# A nanobody interface on the sulfur carrier protein ThiS

A valine in a loop just beyond a short strand formed the hydrophobic centre of the site studied here. It belonged to the target, the sulfur carrier protein ThiS from Saccharospirillaceae, and the binder was a 123-residue nanobody. All structures and binding outcomes described here were computed, and none was measured.

Target sequence: MISIQINQTPVELVARCSVEEALRTVVQTQDGMALAVNGVVVPKSQWHQTLVAHGDELHLFRAVAGG

Starting nanobody: QVQLVESGGGLVQAGGSLRLSCAASGATDILAIMTWFRQAPGKEREFVAAVGSSGSFTTYLPSVKGRFTISRDNAKNTVYLQMSSLKPEDTAVYYCGGQTGYVPSKGAGRIYWGQGTQVTVSS

Residues were numbered sequentially along each chain, without an antibody numbering scheme. The central valine, target V14, lay against binder I33, T35, Q99, I111 and W113. Binder CDR3 also reached the target helix bearing E21, R24, T25 and V26. Each step made one substitution in the working design, meaning the best design up to that point, and was judged against it.

## CDR3 at the end of the target helix

The first step was Y102S. In CDR3, binder Y102 made a backbone-to-backbone hydrogen bond with target R24 and rested against target V26, V27 and Q28. The substitution rendered the binder far less potent in the prediction, and no reliable binding arrangement emerged. Serine probably offered too little surface to replace the ring.

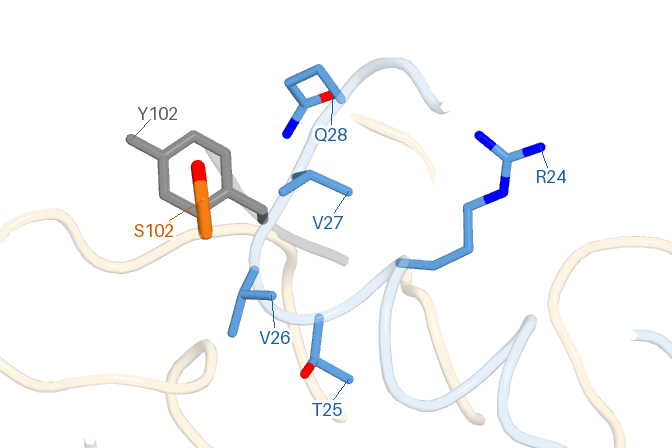
Binder Y102S beside target R24 to Q28, with the old side chain in gray, the new one in orange and the target in blue. The close-ups each come from a single predicted structure, whose polar contacts are dashed; the text counts only contacts that most of the models share.

Y102L put a branched aliphatic group in place of the same tyrosine. With it, the binder was predicted to underperform the working design by a wide margin. The complex could not be modelled with confidence, which suggested that hydrophobicity alone was insufficient here.

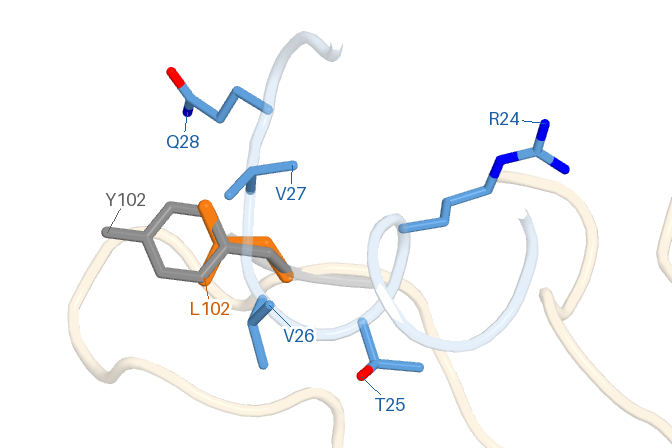
Binder Y102L with target R24 to Q28.

Y102W exchanged the ring lying along target V26 to Q28 for a larger one. Once this was done, the binder was expected to grip much more loosely. Its placement was again uncertain, so aromatic character alone did not appear to suffice either.

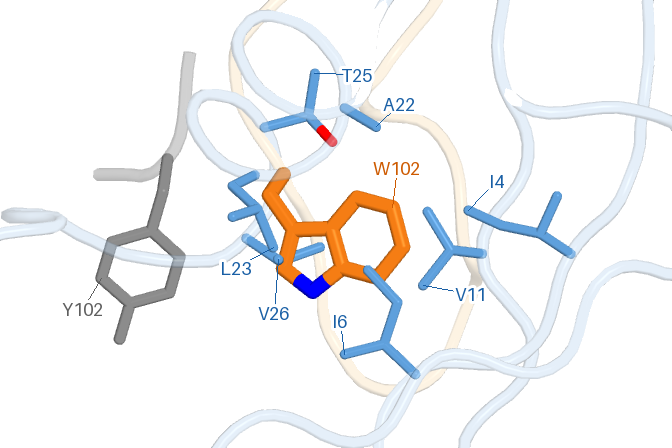
The Y102W variant laid onto the earlier pose, with target residues including I4, I6, T25 and V26.

## The surface around target V14 and the CDR3 loop

T35I altered a CDR1 threonine that touched target V14 and A15. It lowered the predicted potency. The isoleucine kept V14 but lost A15; elsewhere, binder I111 left target L13 and binder S53 met target R24. The larger side chain may have nudged the nanobody out of its close fit.

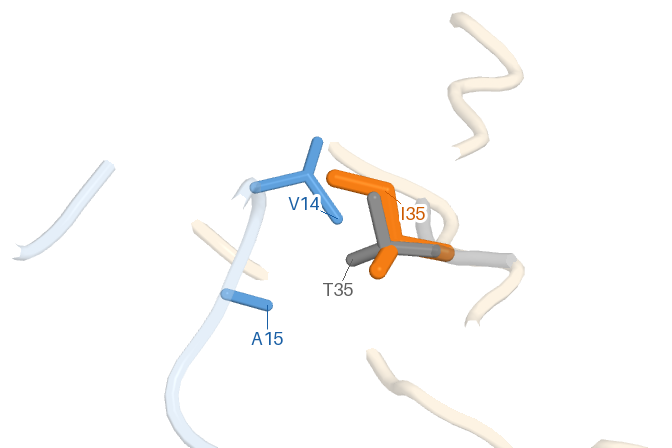
Binder T35I with target V14 and A15.

G97N added a polar side chain at the base of CDR3, where the glycine only grazed target V14. With asparagine in place, the binder fell far behind the working design in the calculation. No dependable pose was found, possibly because there was little room for a side chain.

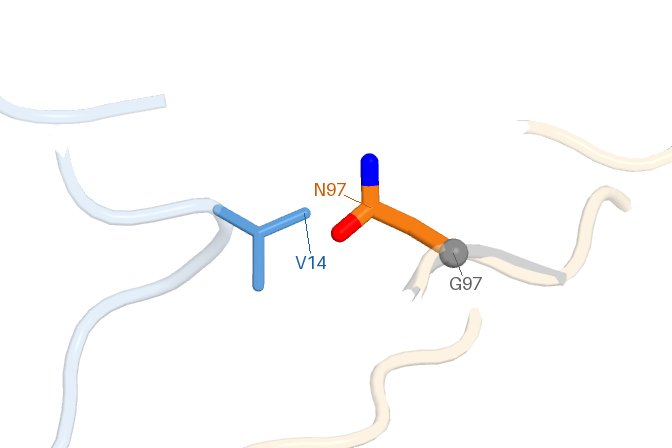
The G97N variant laid onto the earlier pose, with target V14.

Y102N replaced the tyrosine beside target V26 to Q28 with a small amide. The modelled grip became much looser, and the binder had no convincing placement. A hydrogen-bonding side chain apparently could not stand in for the phenolic ring.

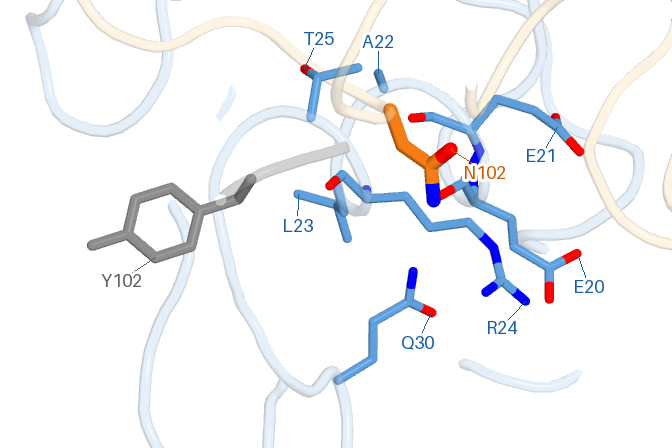
The Y102N variant laid onto the earlier pose, with target E20 to T25 and Q30.

G101R changed a CDR3 glycine that lightly brushed target R24 and T25. It rendered the binder more potent in the prediction and was carried into the working design. The new arginine lay close to target R24, a normally unfavourable pairing of like charges. Binder Y102 gained contact with target T25, while binder F57 lost target E21. These contacts did not clearly explain the gain, although replacing a flexible glycine might have steadied the loop.

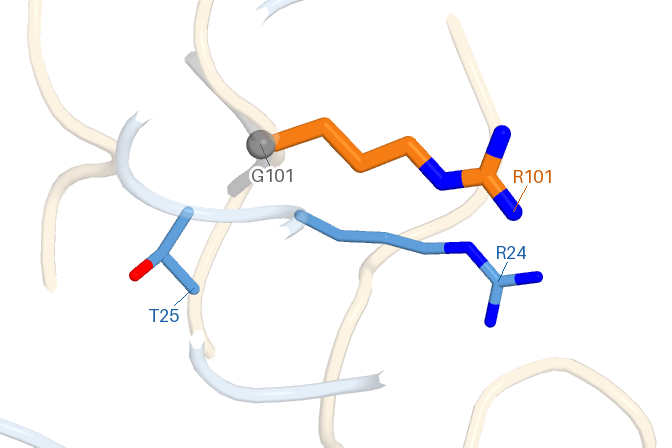
Binder G101R with target R24 and T25.

Y102T came next, with the tyrosine now spanning target T25 to Q28. With threonine there, the binder was predicted to underperform the working design severely. It nevertheless kept the backbone hydrogen bond to target R24 and touched the same residues. The loss may have reflected how fully a ring covered that surface, which the identity of its neighbours did not reveal.

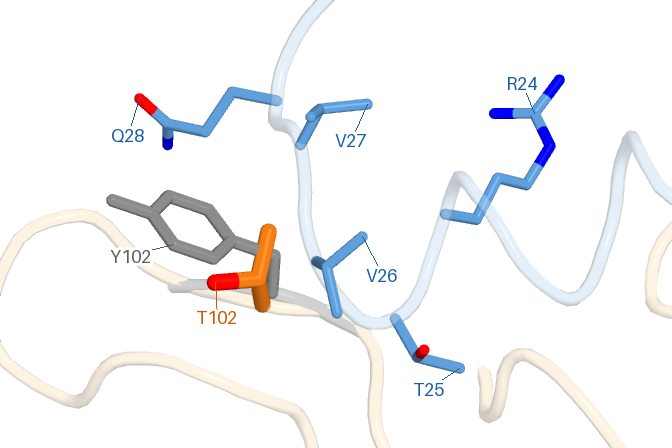
Binder Y102T with target R24 to Q28.

A108G removed the methyl group of a CDR3 alanine in marginal contact with target T25 and V26. The binder was then expected to grip more loosely. Glycine retained only a faint contact with T25, so lost packing or a more mobile loop could have been responsible.

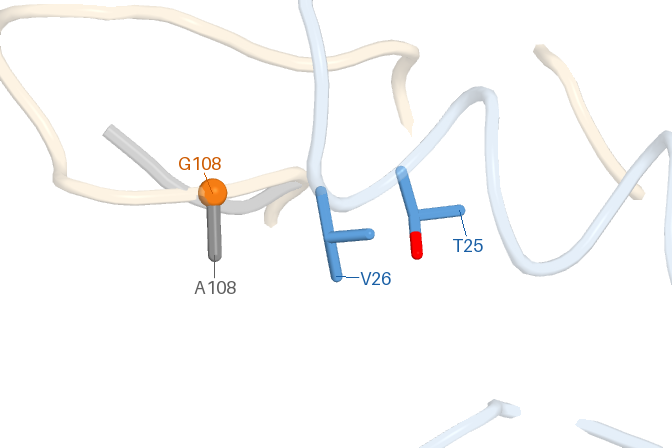
Binder A108G with target T25 and V26.

G97F introduced an aromatic ring at the glycine bordering target V14. It rendered the binder far less potent in the calculation and left no trustworthy pose. Since both a polar and a hydrophobic replacement had fared badly, the position probably required the small size or backbone freedom of glycine.

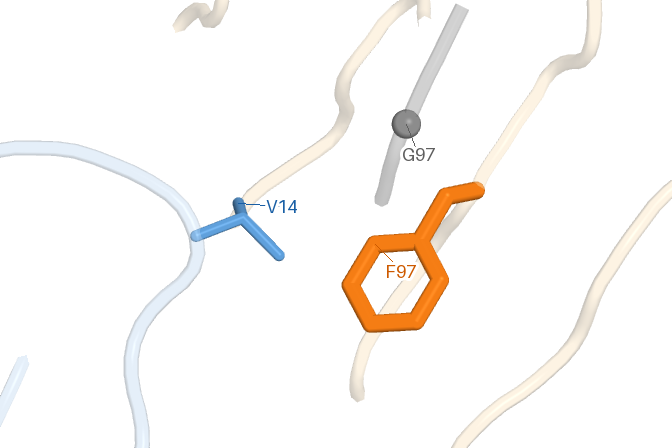
The G97F variant laid onto the earlier pose, with target V14.

## The CDR loops along the target helix and nearby loops

S54V changed a CDR2 serine at the fringe of target E21. With valine in place, the binder roughly matched the working design in predicted binding, and the serine was retained. Valine only skimmed target E20, E21 and R24, charged residues that presumably offered it little to bury itself against.

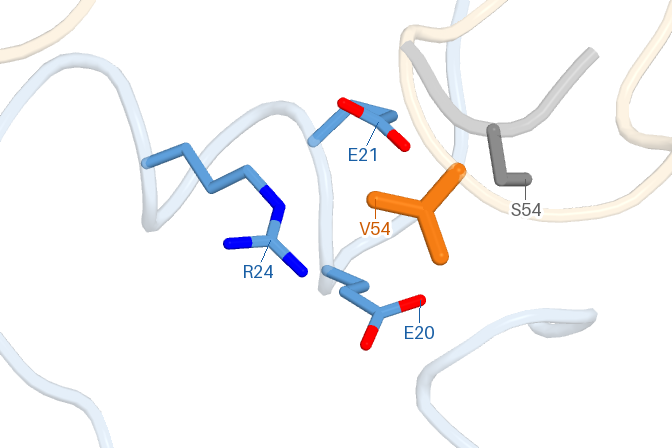
Binder S54V with target E20, E21 and R24.

Y102V returned to the tyrosine that bonded to target R24 and covered T25 to Q28. Once it was made, the predicted grip loosened. The nanobody adopted a different pose, with the valine against target I6, N7 and V26 and a backbone hydrogen bond to target T9. This shift fitted the inference that tyrosine helped to hold the original arrangement.

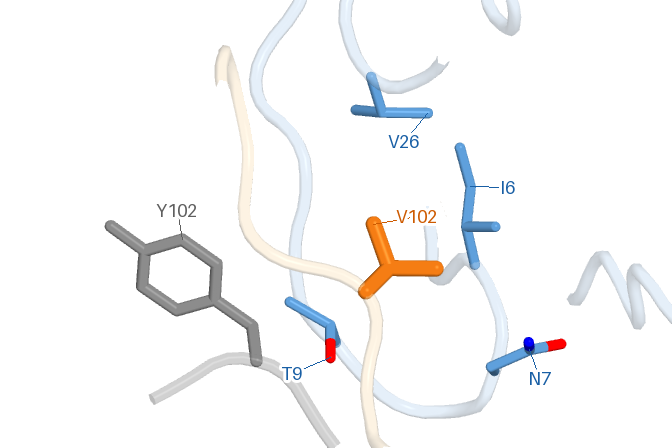
Binder Y102V with target I6, N7, T9 and V26, the old binder laid onto the new pose.

G52Y placed a large ring at a CDR2 glycine that scarcely reached target E21. Predicted potency dropped steeply, and no confident model of the complex resulted. The ring may have crowded the start of the target helix or distorted CDR2.

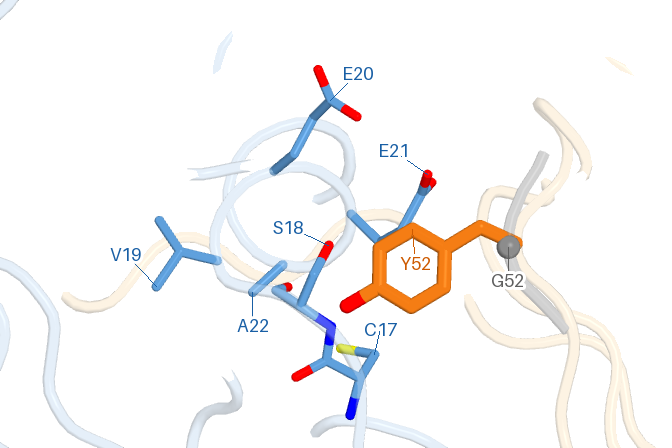
The G52Y variant laid onto the earlier pose, with target C17 to A22.

F57L altered a CDR2 phenylalanine that lay against target C17, S18 and L51. With leucine in place, the binder was predicted to outperform the working design, and the substitution was kept. Leucine held S18 and L51, gave up C17 and reached target Q49. Binder I33 lost target E21 and binder I111 lost target L13, so the benefit seemed to come from a better fit of the smaller side chain rather than from broader contact.

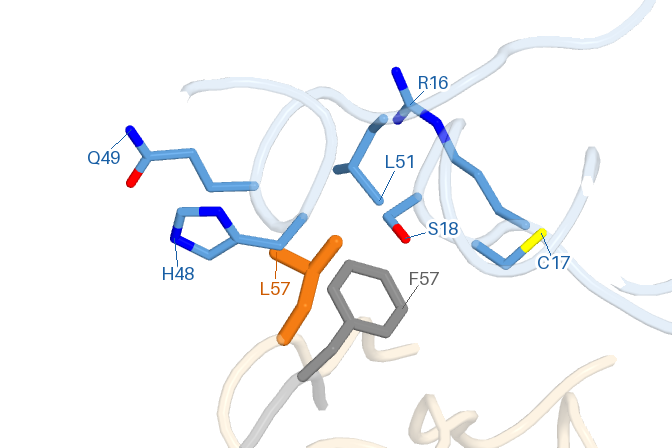
Binder F57L with target R16, C17, S18, H48, Q49 and L51.

L57I moved the branch point of that leucine, which touched target S18, Q49 and L51. The binder was expected to grip about as tightly as before, and leucine stayed. Isoleucine leaned instead on target H48 and Q49, suggesting that this patch could accommodate a medium aliphatic group in more than one way.

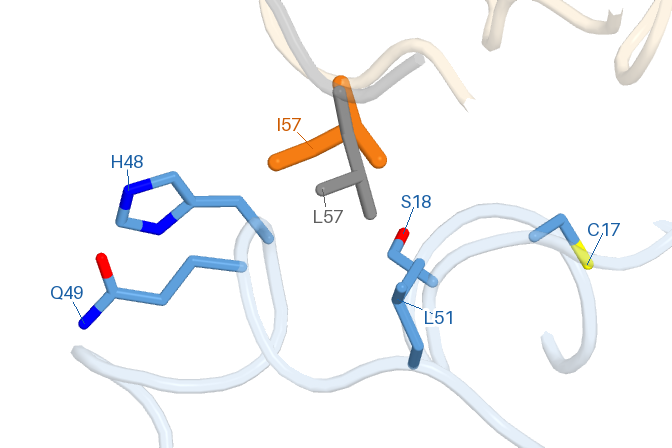
Binder L57I with target C17, S18, H48, Q49 and L51.

A32L enlarged a CDR1 alanine that only just reached target E21 and T25. It rendered the binder more potent in the prediction and entered the working design. Leucine settled against target R24 and T25, and binder S53 gained a hydrogen bond to target E21, while binder R101 ceased to lie against R24. The leucine probably filled space beside the helix, where the arginine's aliphatic stem and the threonine's methyl group offered nonpolar surface.

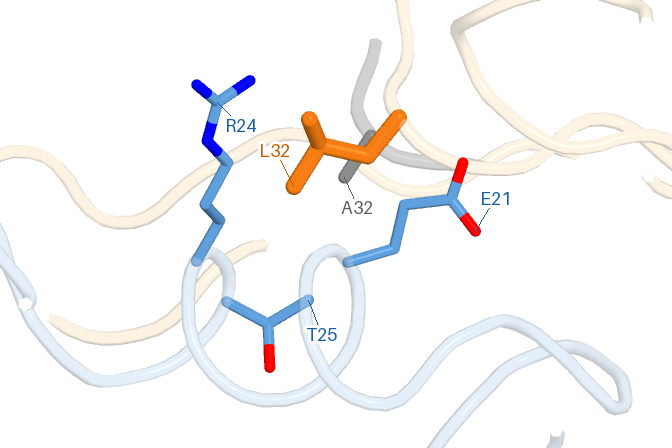
Binder A32L with target E21, R24 and T25.

## The assembled interface

The best design overall carried A32L + F57L + G101R. It was predicted to bind far better than the starting nanobody, and its interface was modelled with confidence.

Final nanobody: QVQLVESGGGLVQAGGSLRLSCAASGATDILLIMTWFRQAPGKEREFVAAVGSSGSLTTYLPSVKGRFTISRDNAKNTVYLQMSSLKPEDTAVYYCGGQTRYVPSKGAGRIYWGQGTQVTVSS

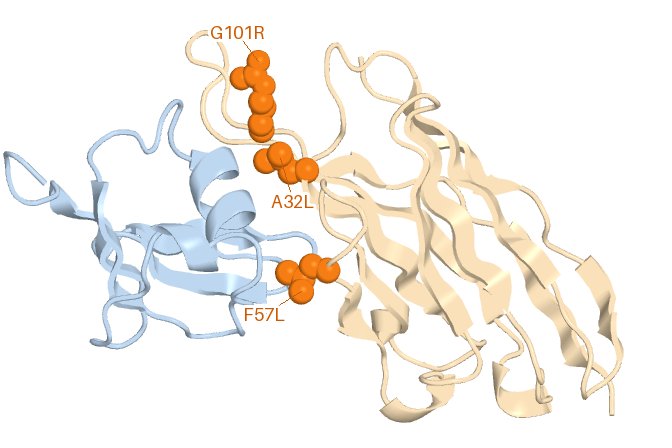
The whole final complex, with the target in pale blue, the binder in pale orange and the side chains that differed from the start as orange spheres.

## What the target asked of a binder

The predictions favoured a close fit around target V14, supplied by binder I33, T35, I111 and W113, with framework F47 against target A15. Binder Q99 hydrogen-bonded to the backbone of target E12 and V14. Of these binder positions only 35 was varied, and threonine was preferred to isoleucine.

Along the target helix, the calculations favoured tyrosine at binder position 102 over every smaller, aliphatic, polar or larger replacement tried. Backbone hydrogen bonds from binder Y102 and G109 to target R24 and T25 fastened CDR3, while binder S53 bonded to target E21. Leucine was preferred to alanine at binder position 32, and leucine or isoleucine suited position 57. Arginine was favoured over glycine at 101, for uncertain reasons, whereas valine at 54 made little difference. The predictions argued against replacing Y102, adding bulk at G52 or G97, and trimming A108 to glycine.